The target is a DUF4143 domain-containing protein from Actinomycetes.

Target sequence: MEVDAVIETPDGRLIGIEVKAGATVRTDDLAGLRNLARHAGDRFVAGYVVYTGGQTLPFGDRLRAIPLDALWTLAP

Starting nanobody binder, numbered sequentially along the chain: EVQLVESGGGLVQTGDSLRLSCAASGSDSELDVVAWFRQAPGKQRELVARVGLIGITNYADFAKVRFTISRDTAKQTVYLQMSSLRPEDTAVYYCAVYVNGRTYWGQGTQVTVSS

All structures and outcomes described here are computed predictions, not experimental measurements.

The first candidate changes binder serine 29 to proline, isoleucine 54 to leucine and tyrosine 98 to phenylalanine. One would expect it to bind far more weakly than the starting design, which remains the current lead. In the lead, Ser29 in CDR1 rests on target Thr56, Ile54 in CDR2 meets target Ile7, Ile15, Ile17 and Tyr48, and Tyr98 in CDR3 covers target Asp69, Ala70 and Thr73. The candidate cannot be placed reliably, and the loss cannot be traced to one mutation.

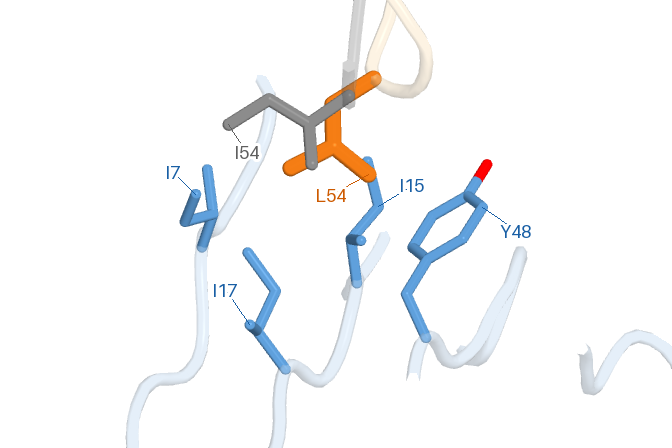
Isoleucine 54 to leucine, overlaid on the earlier pose near target Ile7, Ile15, Ile17 and Tyr48, with the old side chain gray, the new one orange and target residues blue. The close-ups each come from a single predicted structure, whose polar contacts are dashed; the discussion ignores those that don't recur across predictions.

The next candidate changes valine 33 to isoleucine, leucine 53 to isoleucine and alanine 96 to asparagine. Predicted binding is far worse than that of the current lead, and no dependable pose emerges. The original residues make hydrophobic contacts: Val33 with target Ala70 and Leu74, Leu53 with target Tyr48, Ile66 and Leu71, and Ala96 with target Leu74. Altered shape or a buried polar amide could each be responsible.

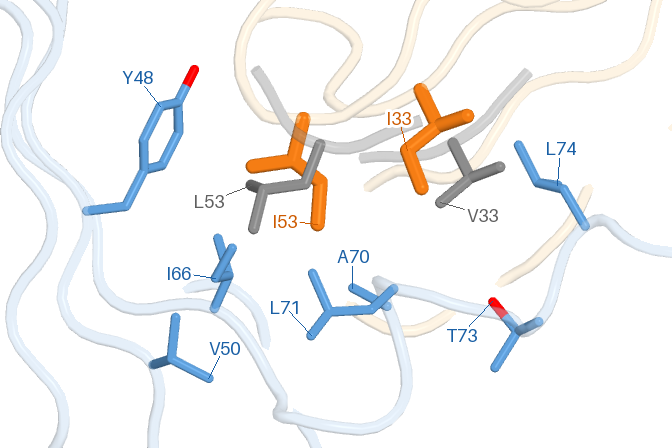
Leucine 53 to isoleucine and valine 33 to isoleucine, with target Tyr48, Ile66, Ala70, Leu71 and Leu74.

With alanine 96 to isoleucine alone, interaction with the target is predicted to be strongly disfavoured. The methyl group of Ala96, at the base of CDR3, touches target Leu74, whereas the variant has no well-defined binding mode. Isoleucine and asparagine are both larger than alanine, which suggests that space here is limited.

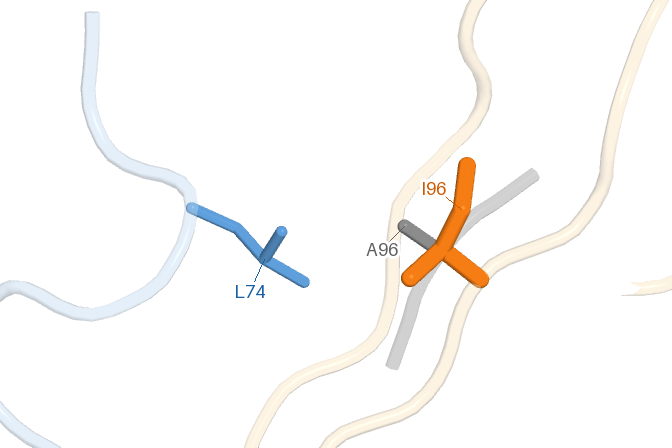
Alanine 96 to isoleucine, beside target Leu74.

Another candidate carries aspartate 32 to alanine, tyrosine 98 to histidine and valine 99 to phenylalanine. The modelled binder now engages the target far less readily, and its position is uncertain. Alanine removes the CDR1 carboxylate of a residue that hydrogen-bonds to target Thr56 and lies against target Ile66. Histidine offers a smaller ring to the target helix, and phenylalanine adds bulk where Val99 only grazes target Thr56. These effects cannot be separated.

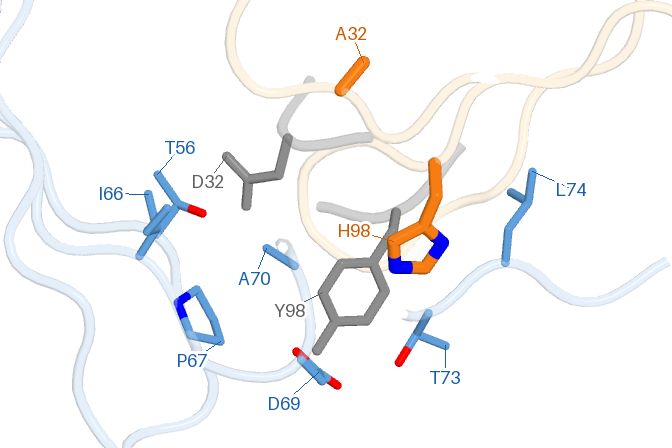
Tyrosine 98 to histidine and aspartate 32 to alanine, with target Thr56, Ile66, Asp69, Ala70 and Thr73.

The combined effect of alanine 35 to glycine, valine 99 to alanine and glycine 101 to asparagine is to weaken predicted binding sharply. No trustworthy complex results. Glycine lacks the methyl group that Ala35 sets against target Leu74, and alanine shortens a residue at the edge of target Thr56. Gly101 makes a backbone-to-backbone hydrogen bond with target Gly54, possibly from a loop conformation that asparagine adopts less easily.

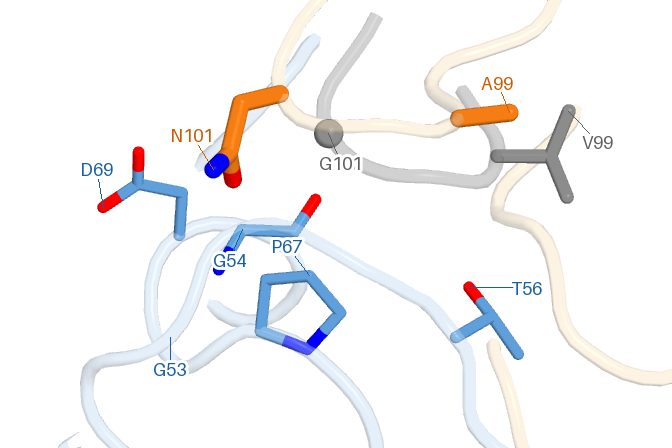
Glycine 101 to asparagine and valine 99 to alanine, overlaid on the earlier pose near target Gly54 and Thr56.

For arginine 50 to methionine, the computed outcome against the current lead is strongly negative. Arg50 in CDR2 hydrogen-bonds to the backbone of target Ala70, Leu71, Thr73 and Leu74, at the end of a helix, and touches target Ala75. The methionine side chain cannot donate such bonds, which probably explains why the variant finds no settled pose.

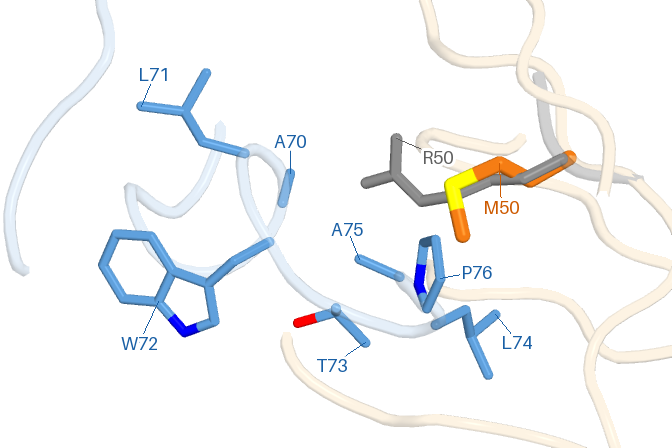
Arginine 50 to methionine, overlaid on the earlier pose beside target residues Ala70 to Pro76.

One would expect the isoleucine 54 to alanine variant to bind the target more tightly than the current lead, which it replaces. Where isoleucine contacts target Ile7, Ile15, Ile17 and Tyr48, alanine keeps only Ile15. Lost packing does not itself explain a gain, but a smaller side chain may let CDR2 sit more comfortably against the target's strands.

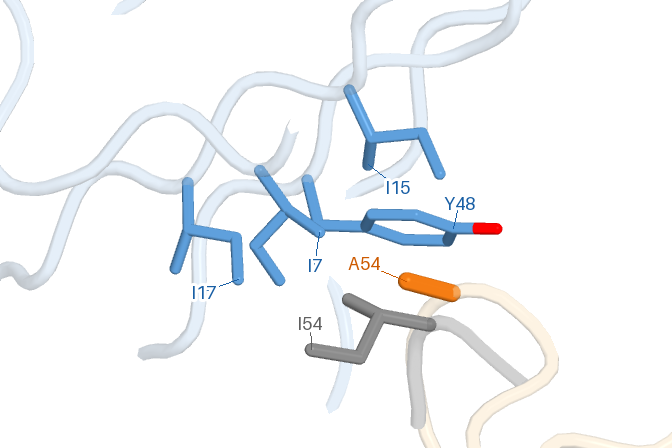
Isoleucine 54 to alanine, with target Ile7, Ile15, Ile17 and Tyr48.

After glycine 55 to valine, asparagine 100 to aspartate and threonine 103 to aspartate, predicted binding is better than that of the current lead, and all three mutations are carried forward. Val55 brushes target Thr9 and Ile15, where glycine has no lasting contact. Asp100 preserves the backbone-mediated hydrogen bonds with target Thr56. Asp103 still lies against target Leu74 and adds a hydrogen bond to target Thr73. That bond is a plausible contributor, although no mutation is isolated here.

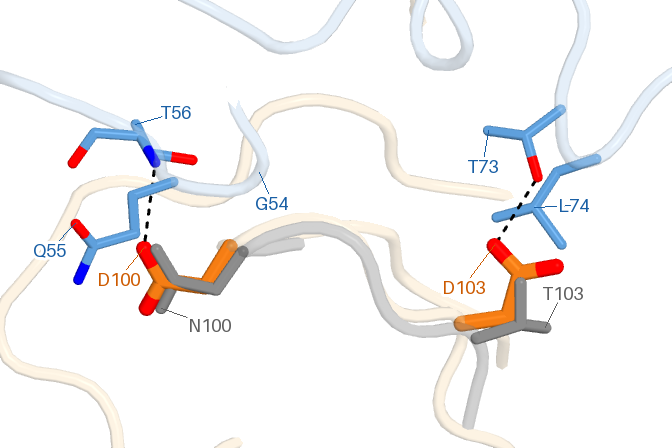
Asparagine 100 to aspartate and threonine 103 to aspartate, with target Gly54, Gln55, Thr56, Thr73 and Leu74.

With alanine 35 to methionine, the modelled interaction is heavily disfavoured, and the binder cannot be positioned with confidence. Ala35 shares target Leu74 with binder Val33, Phe37, Ala96 and Trp105. A long side chain probably intrudes on the space that the leucine occupies.

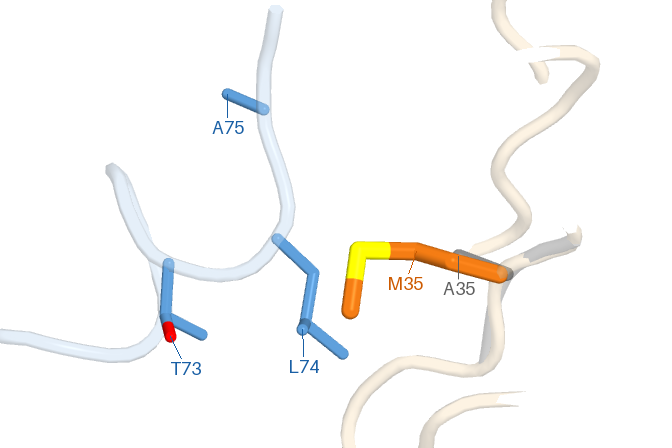
Alanine 35 to methionine, overlaid on the earlier pose near target Thr73, Leu74 and Ala75.

The next candidate combines alanine 54 to isoleucine, valine 55 to leucine and aspartate 103 to threonine. It is predicted to bind far less readily than the current lead. Ile54 reaches target Ile17, Ile66 and Leu71, but gives up target Ile15 and the backbone hydrogen bond that Ala54 makes to target Tyr48 in this lead. Leu55 has no persistent contact, and Thr103 loses the bond to target Thr73. Although binder Arg50 gains a bond to the target Leu71 backbone, binder Glu30 loses its backbone bond to target Arg64, and binder Asp32 loses a salt bridge with Arg64 and its packing on target Thr56. These distant changes suggest that the binder shifts.

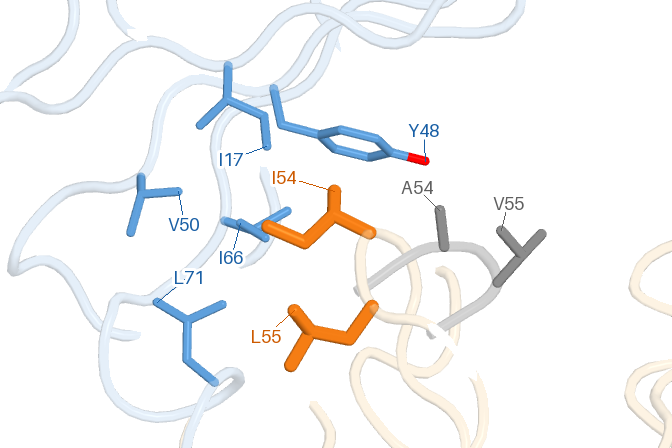
Alanine 54 to isoleucine and valine 55 to leucine, with the old binder overlaid on the new pose near target Ile17, Tyr48, Ile66 and Leu71.

The predicted effect of tyrosine 98 to isoleucine is to weaken binding greatly. Tyr98 spreads over target Asp69, Ala70 and Thr73, while the variant yields no reliable arrangement. A short, branched side chain probably cannot cover this helical surface as the tyrosine does.

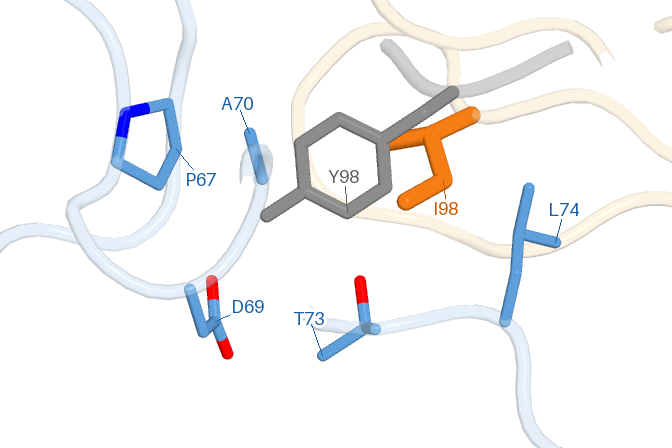
Tyrosine 98 to isoleucine, with target Pro67, Asp69, Ala70, Thr73 and Leu74.

Aspartate 100 to serine gives a computed outcome that is negative for binding, so the current lead stands. Ser100 keeps the hydrogen bonds with target Thr56 and adds contact with target Gln55, while binder Val33 gains target Thr73. The contacts do not account for the decline.

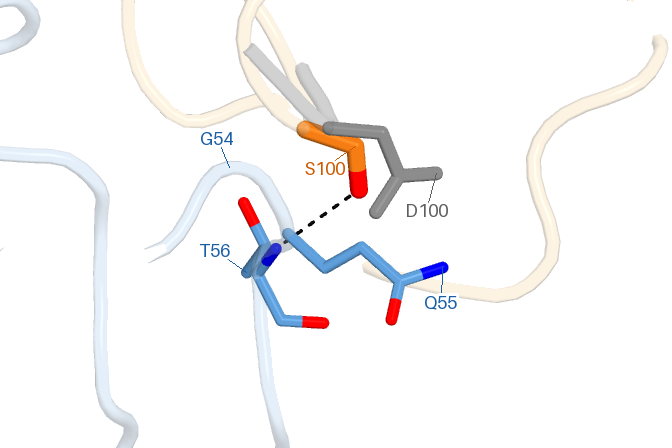
Aspartate 100 to serine, with target Gly54, Gln55 and Thr56.

One would expect a variant with leucine 31 to alanine, aspartate 32 to serine and tyrosine 98 to phenylalanine to bind far more weakly than the current lead. Phe98 retains the tyrosine's contacts and adds target Pro67. Ala31 loses a marginal contact with target Arg64. Ser32 still hydrogen-bonds to target Thr56, but forfeits packing on Thr56 and Ile66 and the salt bridge with Arg64. The backbone bond from binder Glu30 to Arg64 also disappears, as do the contacts of binder Leu53 with target Ile17 and binder Ala54 with target Ile15. Loss of the charge pair is a reasonable, though untested, explanation.

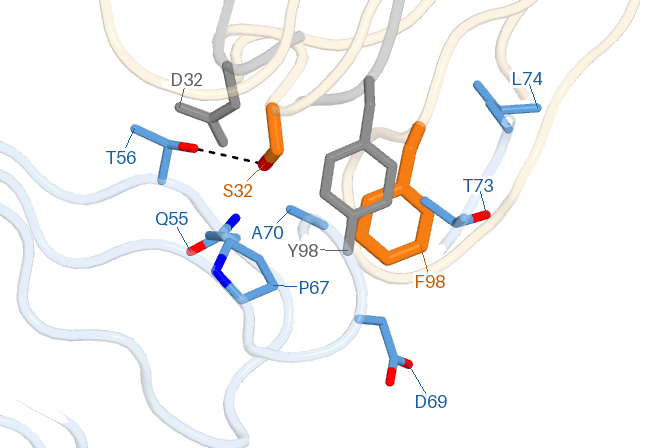
Tyrosine 98 to phenylalanine and aspartate 32 to serine, with target Thr56, Pro67, Asp69, Ala70 and Thr73.

Following leucine 53 to phenylalanine, alanine 54 to tyrosine and aspartate 100 to asparagine, modelled binding is much worse than that of the current lead. Phe53 adds target Val50 and Ile66 to its neighbours. Tyr54 keeps the backbone bond to target Tyr48 but trades target Ile15 for Val45 and Ala46, and Asn100 bonds to target Thr56 as before. Binder Val55 settles onto target Thr9 and Ile15 as binder Ile56 leaves Ile15. The rings may displace CDR2, though the lost charge at position 100 could also matter.

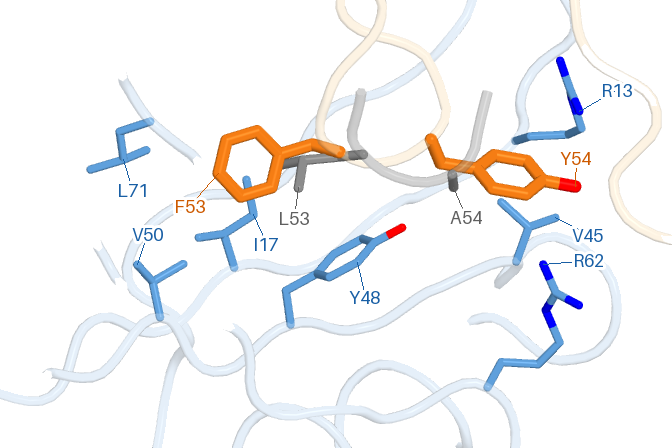
Leucine 53 to phenylalanine and alanine 54 to tyrosine, with target Ile17, Val45, Tyr48, Val50 and Leu71.

With arginine 50 to lysine, interaction with the target is expected to be strongly disfavoured. In the current lead, Arg50 bonds to the backbone of target Ala70, Thr73 and Leu74 and touches Ala75. Lysine bonds only to Thr73 and rests on Leu74, while binder Val33 picks up contact with Thr73. Together with the methionine result, this suggests that the site needs the spread of donors in a guanidinium group, and that positive charge alone is insufficient.

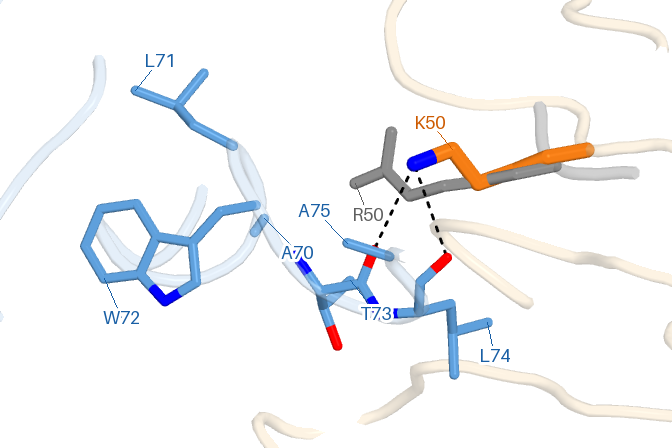
Arginine 50 to lysine, beside target residues Ala70 to Ala75.

Another candidate changes glycine 52 to serine. The binder is now predicted to engage the target more readily, and this design becomes the current lead. Neither residue at this CDR2 position makes sustained contact with the target, and binder Ala54 loses its packing on target Ile15. The contacts offer no explanation, although serine might restrict the loop to a useful shape.

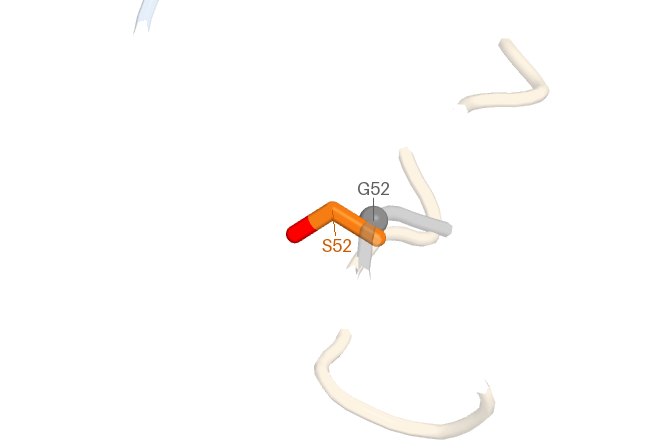
Glycine 52 to serine, with no target residue near enough to be drawn.

On this background, the effect of alanine 54 to isoleucine is to weaken predicted binding substantially. Isoleucine gains packing on target Ile17 and Tyr48 but loses the backbone hydrogen bond to Tyr48. Binder Asp32, Leu53 and Ile56 also lose their packing on target Thr56, Leu71 and Ile15, respectively. This isolated reversal supports the inference that bulk at position 54 disturbs the fit of the surrounding residues.

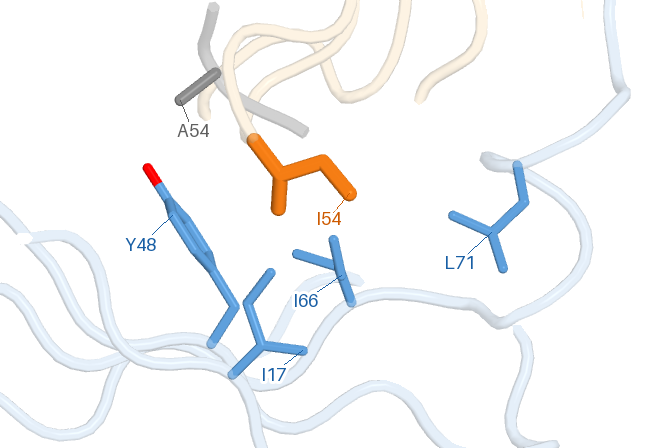
Alanine 54 to isoleucine, with the old binder overlaid on the new pose near target Ile17, Tyr48, Ile66 and Leu71.

For aspartate 32 to leucine, glycine 101 to asparagine and aspartate 103 to glycine, the computed outcome is strongly negative, with no credible pose. Leucine cannot reproduce the polar bonds of Asp32 to target Thr56 and Arg64, and glycine has no side chain to reach target Thr73 or Leu74. Asparagine may also disturb the backbone bond to target Gly54. Their separate contributions are unknown.

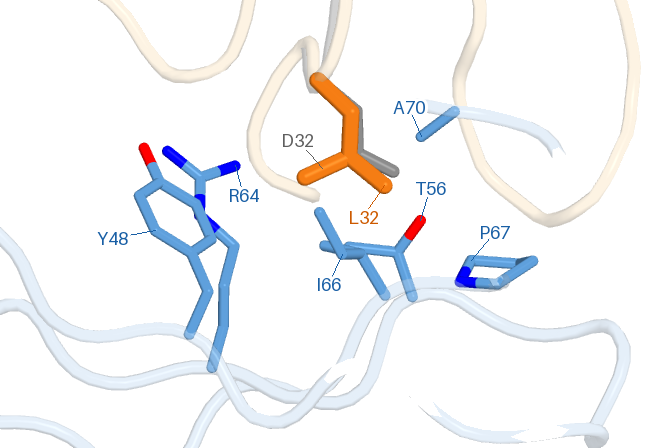
Aspartate 32 to leucine, overlaid on the earlier pose near target Thr56, Arg64 and Ile66.

One would expect the variant with leucine 31 to isoleucine, leucine 53 to glycine and aspartate 103 to leucine to bind far more weakly than the current lead. Its placement is unresolved. Leu31 only skims target Arg64, but glycine removes the side chain that Leu53 sets against target Tyr48 and Leu71, and leucine cannot make the Asp103 side-chain bond to target Thr73. Either loss could contribute.

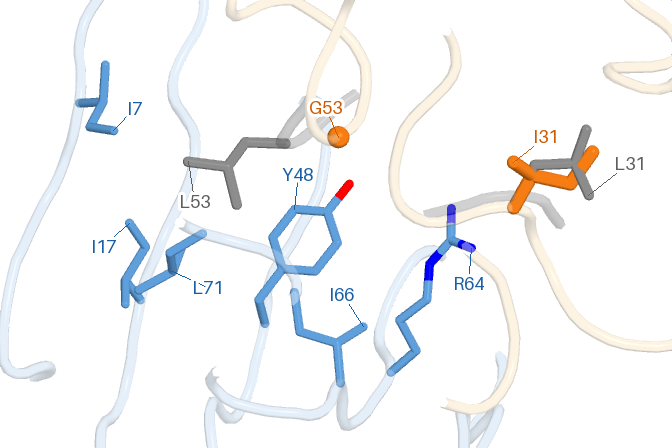
Leucine 53 to glycine and leucine 31 to isoleucine, overlaid on the earlier pose near target Tyr48, Arg64 and Leu71.

The best design overall carries glycine 52 to serine, isoleucine 54 to alanine, glycine 55 to valine, asparagine 100 to aspartate and threonine 103 to aspartate. It is predicted to bind far better than the starting design, with a confidently modelled interface.

Final sequence: EVQLVESGGGLVQTGDSLRLSCAASGSDSELDVVAWFRQAPGKQRELVARVSLAVITNYADFAKVRFTISRDTAKQTVYLQMSSLRPEDTAVYYCAVYVDGRDYWGQGTQVTVSS

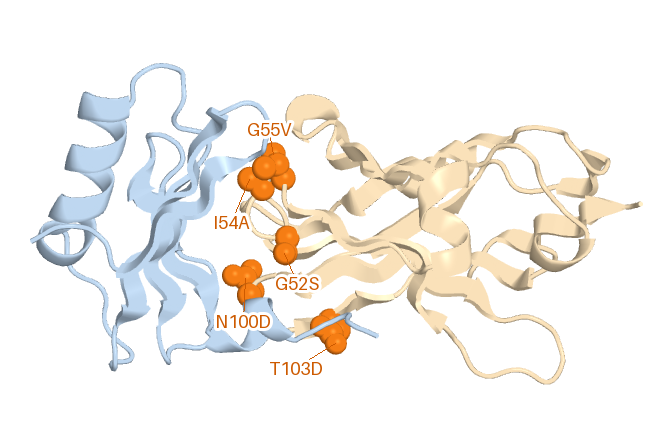
The whole final complex, with the target pale blue, the binder pale orange and the side chains that differ from the start as orange spheres.

The predictions favour a binder that encloses target Leu74 with small residues at positions 35 and 96, supported by Val33, Phe37 and Trp105. They favour arginine at 50 to bond with the target backbone from Ala70 to Leu74, and an aromatic ring at 98, tyrosine in every lead, over the adjoining helix. In CDR2, the preferred arrangement is serine at 52 and alanine at 54, whose backbone bonds to target Tyr48, with Leu53 against target Tyr48 and Leu71 and Ile56 against target Ile15.

Polar contacts complete the modelled interface. Binder Glu30 and Asp32 pair with target Arg64, Asp100 and Gly101 bond with target Thr56 and Gly54, and Asp103 bonds to target Thr73. Aspartate is favoured over serine at 100, while the evidence for positions 32, 53, 55, 101 and 103 comes only from combined mutations. The predictions argue against bulk at 35, 54 or 96, methionine or lysine at 50, and isoleucine at 98, and they do not reward extra hydrophobic contact that comes at the expense of the surrounding fit.